Side chains at the interface of a minibinder and a DUF2442 protein

The target is a bacterial DUF2442 domain-containing protein: MTISPKNVKFDEYNMWVELSDARTLGIPLAWFPKLMHASPDERNDFELSRRGIHWDSLNEDVSIEGLLAGRGDVTFRPHSAA

The starting design is a 72-residue minibinder: GPPITSENFELDFDAQDNPETGMVLISVFIYPKSAPEDADPVLQFDVEVPSGAKAQETMKKAREEFRKLKPQ

Predicted starting complex, target first:
Amino acid sequence: MTISPKNVKFDEYNMWVELSDARTLGIPLAWFPKLMHASPDERNDFELSRRGIHWDSLNEDVSIEGLLAGRGDVTFRPHSAA
Amino acid sequence: GPPITSENFELDFDAQDNPETGMVLISVFIYPKSAPEDADPVLQFDVEVPSGAKAQETMKKAREEFRKLKPQ
Repeated sequence: MTISPKNVKFDEYNMWVELSDARTLGIPLAWFPKLMHASPDERNDFELSRRGIHWDSLNEDVSIEGLLAGRGDVTFRPHSAA
Repeated sequence: GPPITSENFELDFDAQDNPETGMVLISVFIYPKSAPEDADPVLQFDVEVPSGAKAQETMKKAREEFRKLKPQ
């Protein structure tokens, strides 16, 4: 079952992604410099897909599987998931 | 089945860093827009690129090419 983004919200430091399995992810904006330096209007102009979030004006993509993979069994965590 | 067009299909991606190589694995998916949320893609393939910057370039180019696929 694919876990999909259902909504995205921002506060001063984080992006909050609501998922189709009822979880909410808090993601530091600092991981995504284009989002961190964007205006509120630019940040909120996103498209949700089955697998991710796309900001066409910023050319930025966030992969849900990429974010979730950072919590696997290995000691490494992705810092620059697309 | 019907030809893949940007009006009736959507392009989607997963991207993950490979911690052993430093490469980024991009998985590319194409779904019918009408398909249920849990449907399998009609097309799926992987591309490995050397950095996050290249991954962004690759996905941008893929979207630009996909948008050119028009109804006949």

The site has a basic loop, target R50 and R51, which meets the binder's first two strands and the loop after them. An acidic stretch, including target D56, E60 and D61, faces the binder's helix. Nothing here has been measured at the bench, so structures and binding effects alike are predictions. Each round mutates the template, meaning the best design so far, and residues belong to the binder unless marked as the target's.

Round 1 makes E37L, and computed binding stays about level. In its loop, E37 hydrogen bonds to target S4 and forms a salt bridge with target K6, while leucine only grazes the surface. Those polar contacts appear dispensable. The template is unchanged.

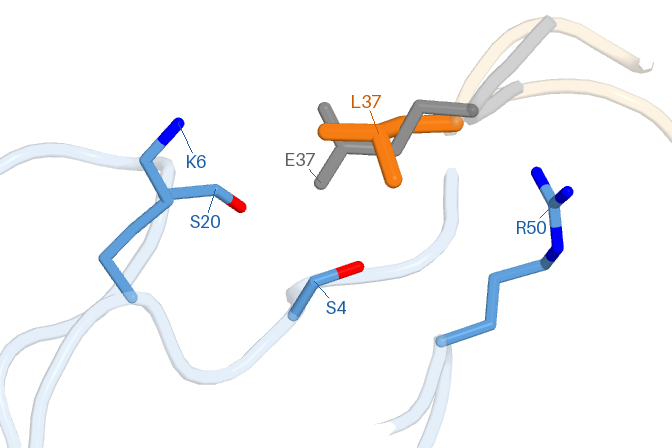
E37L near target S4, K6, S20 and R50, with the old side chain gray, the new one orange and target residues blue. Dashes in these pictures mark polar contacts in a single prediction; the text follows the consensus of the predictions, so the two can differ.

Round 2, R63E/R67H, is expected to hurt badly. On the helix, R63 bonds to target H54 and pairs with target D61, and R67 pairs with target D56. The variant has no reliable placement, plausibly because it loses positive charge and brings a carboxylate to an acidic surface.

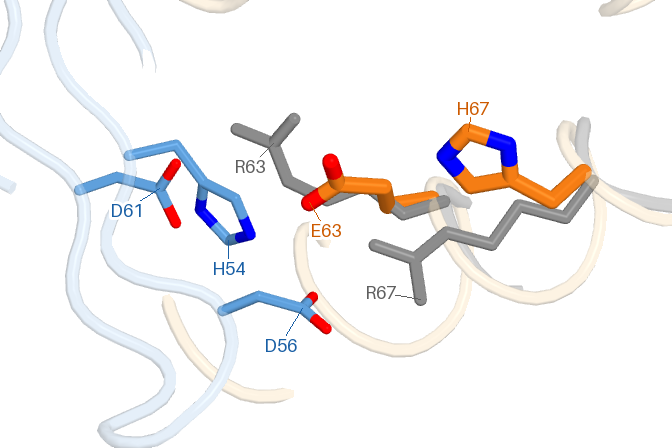
R63E/R67H laid onto the template's pose, with target H54, D56 and D61.

With D14F/E37L in round 3, computed binding goes down. Phenylalanine on the first strand still rests against target E65 but gives up aspartate's salt bridge to target R51. Since E37L alone is neutral, D14F is the likelier cause.

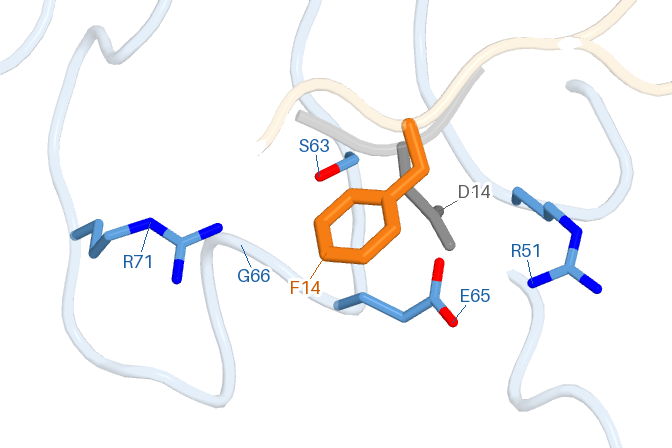
D14F beside target R51, S63, E65 and R71.

Round 4 tries Y31M, and computed binding falls steeply. Y31, on the second strand, lies against target R50 and hydrogen bonds to target R51. Methionine has neither ring nor hydroxyl, but with no dependable pose for the variant, the cause remains open.

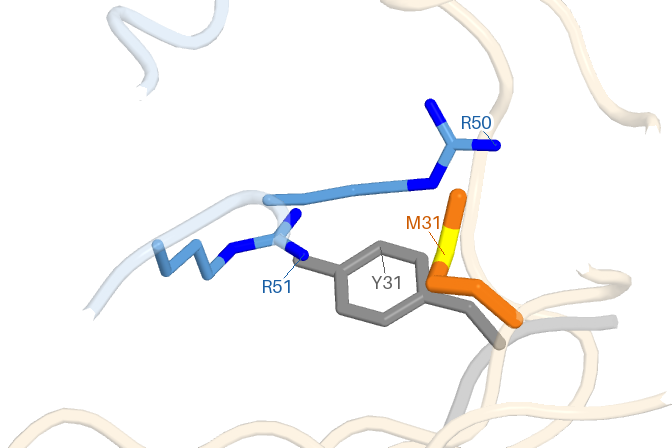
Y31M with target R50 and R51.

D12Q, in round 5, is expected to hurt greatly. From the first strand, D12 hydrogen bonds to target S49 and the backbone of target R50 and R51. Glutamine yields no trustworthy complex, and may be too long to nestle against that backbone.

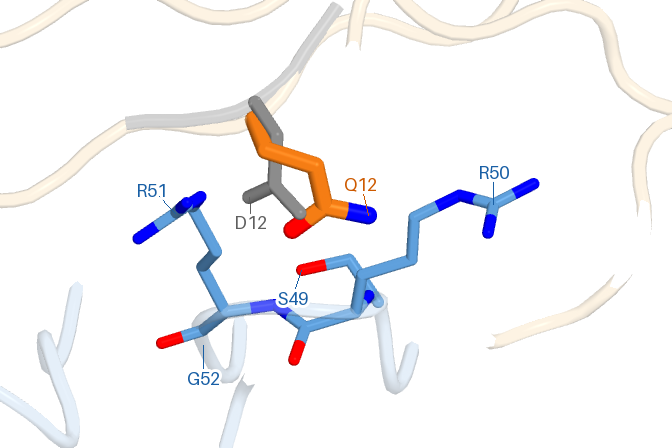
D12Q overlaid on the template's pose, with target S49 through G52.

Round 6 brings L11I/E64A, and computed binding goes up. Neither the strand position 11 nor the helix position 64 holds a lasting target contact, before or after, so their contacts do not explain the gain. Isoleucine generally suits strands and alanine helices, so the fold may benefit. Both mutations enter the template.

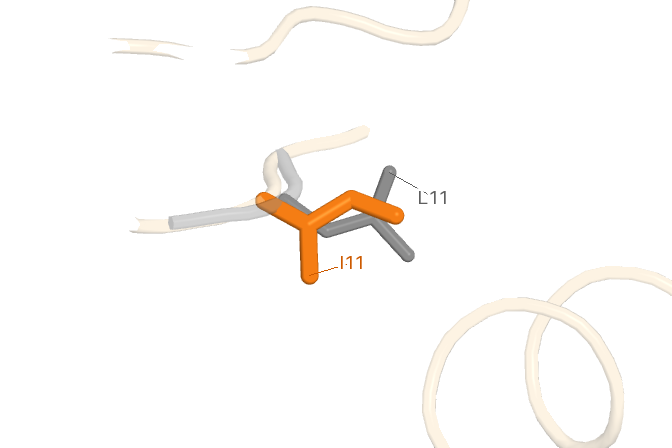
L11I, with no target residue near enough to draw.

In round 7, Q56A/M59K sends computed binding far down. In the current template, Q56 reaches from the helix to hydrogen bond with target K34, E60 and D73, which alanine's side chain cannot do. K59 trades methionine's packing against target D61 for a salt bridge, and the binder shifts. The lost network may outweigh the new charge pair.

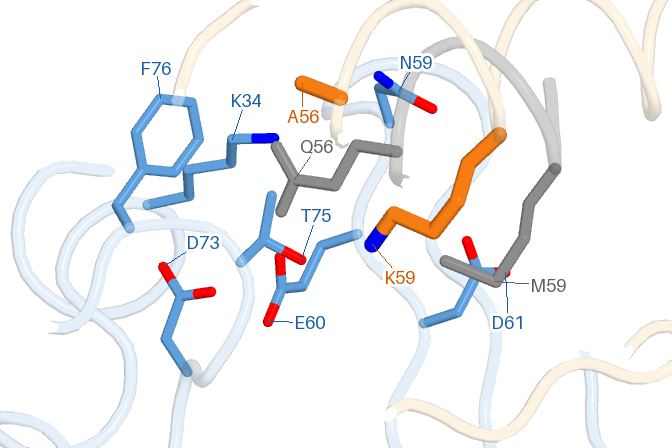
Q56A/M59K among target K34, N59, E60, D61 and D73.

Round 8 combines D12S/A15M/D17E and is expected to make little difference. Serine keeps the hydrogen bonds to target S49 and the target R51 backbone, suggesting that a short polar residue can serve here. M15 gains packing against target D61, while position 17 still has no stable contact. None is carried forward.

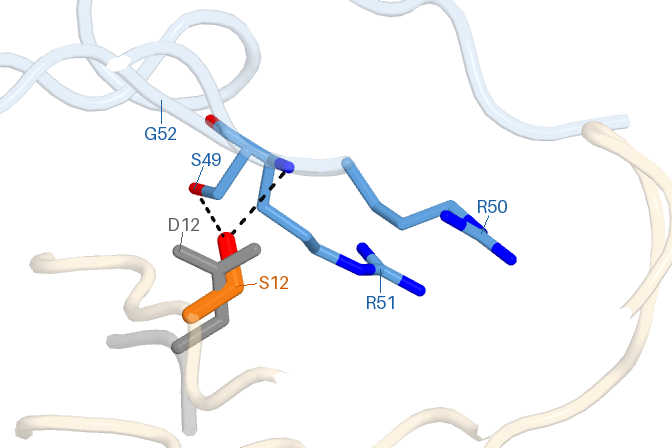
D12S next to target S49, R50, R51 and G52.

Round 9 tests F29Q/G52M/Q56Y, and computed binding drops sharply. F29 had leaned on target R51, G52 had just reached target V74 and T75, and Q56 had supplied its polar network. The variant cannot be placed with confidence. Lost aromatic packing or added bulk on the helix could be responsible.

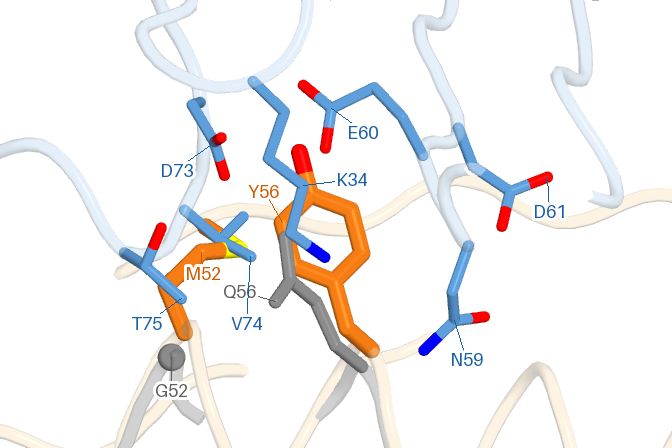
Q56Y/G52M laid onto the template's pose, near target K34, E60, D73, V74 and T75.

R67M is expected to hurt in round 10. The salt bridge to target D56 disappears, methionine finds no lasting partner, and the binder moves. As a single mutation, this supports the inference that positive charge matters at this end of the helix.

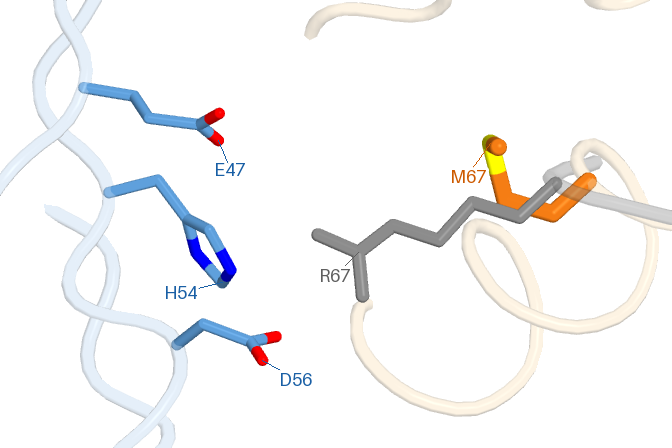
R67M facing target E47, H54 and D56.

Round 11, D12Y/M59R/K60Y, lowers computed binding. Y12 lies against target R51 and S63 but lacks aspartate's hydrogen bonds. R59 gains salt bridges to target E60 and D61 while approaching the like charge of target K34, and Y60 touches target N59 as lysine did. Either the lost bonds or the repulsion could contribute.

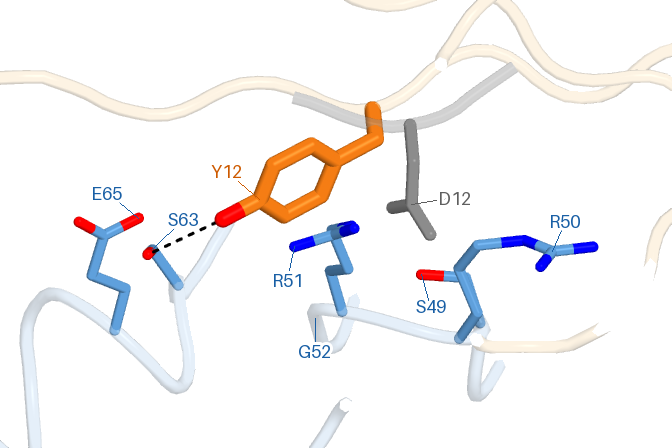
D12Y with target S49 through G52, S63 and E65.

After A35Q/Q56T in round 12, computed binding goes down. Loop position 35 loses its backbone hydrogen bond to target R50, and threonine only brushes target K34, N59 and T75. It is probably too short to replace glutamine, though the two effects cannot be separated.

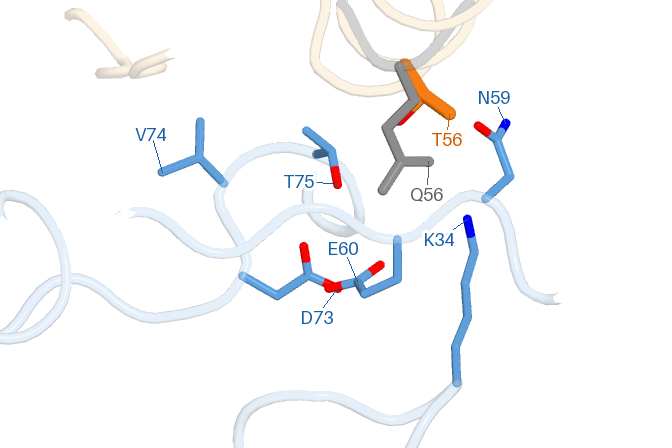
Q56T near target K34, N59, E60, D73 and T75.

Round 13 makes F29L, which is expected to hurt. Leucine on the second strand still meets target R51, but the binder repositions, and D14 leaves target S63 and R71 for target R51. A flat ring may support the arginine better than a branched side chain does.

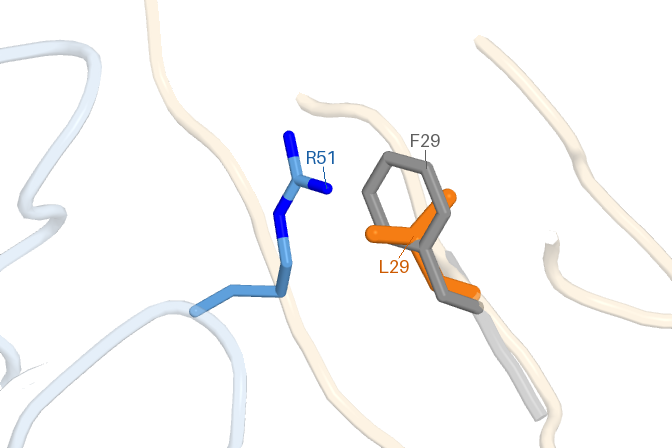
F29L against target R51.

For Y31K/K60T in round 14, computed binding plunges. The template's residues contact target R50, R51 and N59, whereas the variant has no credible docked arrangement. Lysine beside two arginines suggests repulsion, although K60T may share the blame.

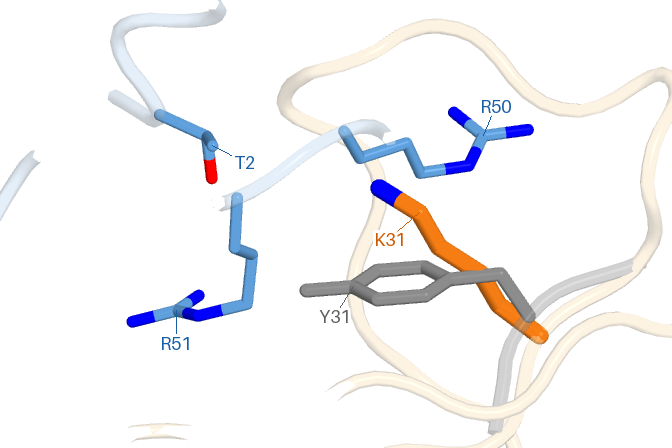
Y31K overlaid on the template's pose, with target T2, R50 and R51.

Round 15 pairs A15W/M59R, and computed binding declines. Where alanine hardly reached the target, tryptophan covers target D61, V62 and S63, and R59 forms a salt bridge with target D61. Meanwhile D14 swaps target R71 for target R51, and Q56 loses target E60. New contacts can evidently come at the expense of existing ones.

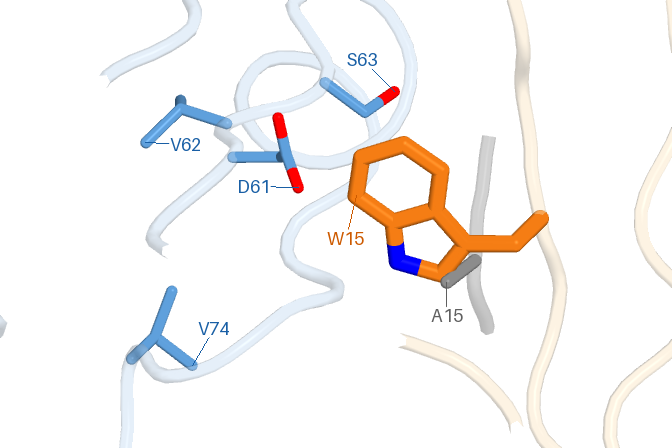
A15W with target D61, V62, S63 and V74.

A15E/Y31Q, round 16, is expected to hurt severely. Glutamine keeps tyrosine's packing against target R50 and its hydrogen bond to target R51. However, the pose changes, and the E15 backbone bonds to target S63 while D14 lets go of it. These contacts do not readily explain so large a loss.

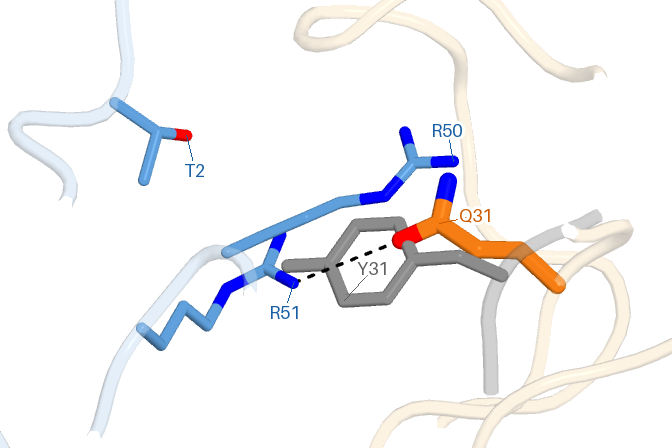
Y31Q beside target T2, R50 and R51.

Round 17 tries Y31S, and computed binding goes up strongly. Serine still touches target R50 but gives up tyrosine's contacts with target R51. On the neighbouring strand, E10 gains packing against target S49 and a bond to the target R50 backbone, while D12 exchanges a backbone partner, target R50, for target G52. Q56 loses its bonds to target E60 and D73, so those seem inessential. A small residue may let the first strand settle against the target's loop, which the longer methionine, lysine and glutamine would not allow. Y31S joins the template.

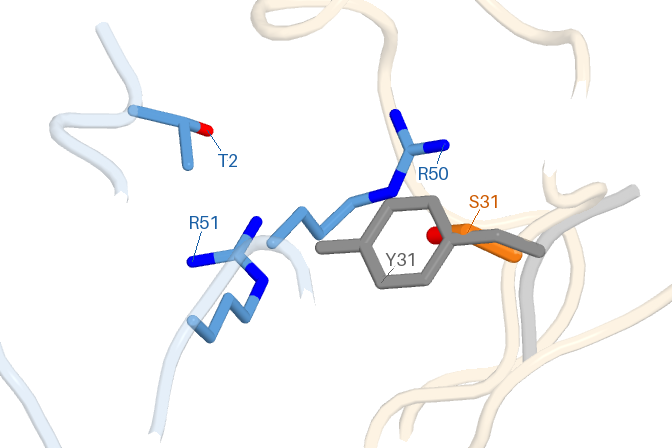
Y31S beside target T2, R50 and R51.

Round 18, Q16R/F29Y/E37L, is expected to help. R16 contacts target R71 as glutamine did, and Y29 keeps a ring against target R51. L37 gives up glutamate's polar contacts but stays against target S4 and bonds through its backbone to target T2, while D38 now meets target M1. This closer hold on the target's N-terminus may contribute, but E37L alone was neutral in an earlier template, and no single mutation can take the credit. All three are kept.

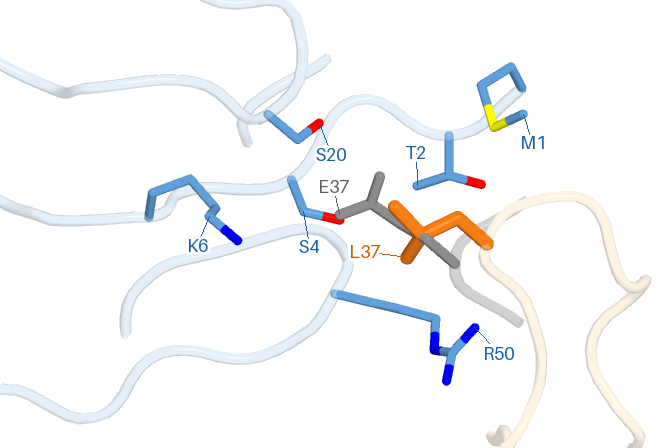
E37L near target M1, T2, S4, K6 and S20.

The best design carries L11I/Q16R/F29Y/Y31S/E37L/E64A and is predicted to bind far better than the start: GPPITSENFEIDFDARDNPETGMVLISVYISPKSAPLDADPVLQFDVEVPSGAKAQETMKKARAEFRKLKPQ

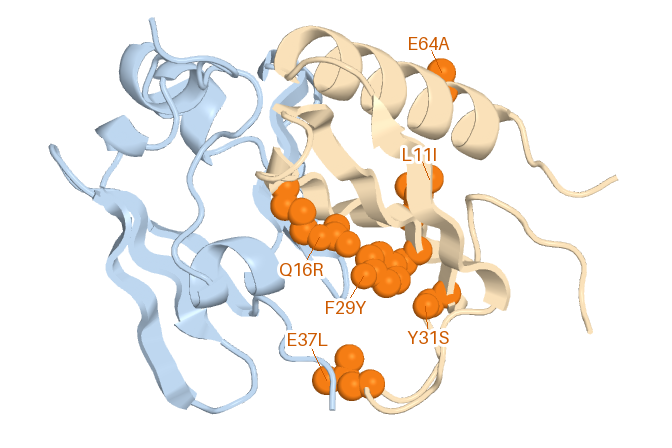
The whole final complex, with the target pale blue, the binder pale orange and side chains that differ from the start as orange spheres.

The predictions favor a binder that fits closely around target S49 through G52. That means glutamate at 10 to pair with target R50, a short hydrogen-bonding residue at 12, an aromatic ring at 29 against target R51, and serine at 31. The following loop holds target R50 and T2 through backbone bonds, and aspartate at 14 engages target S63 and R71. On the helix, the predictions favor glutamine at 56 near target K34, and arginines at 63 and 67 for target D61 and D56, although 56 and 63 were changed only alongside other positions.

They disfavor long or bulky residues at 12, long flexible ones at 31, loss of the ring at 29, and removal of the helix's arginines. Extra packing at 15 or new salt bridges at 59 bring no predicted gain in the combinations tried, so an added contact should be judged by what happens to the rest of the interface.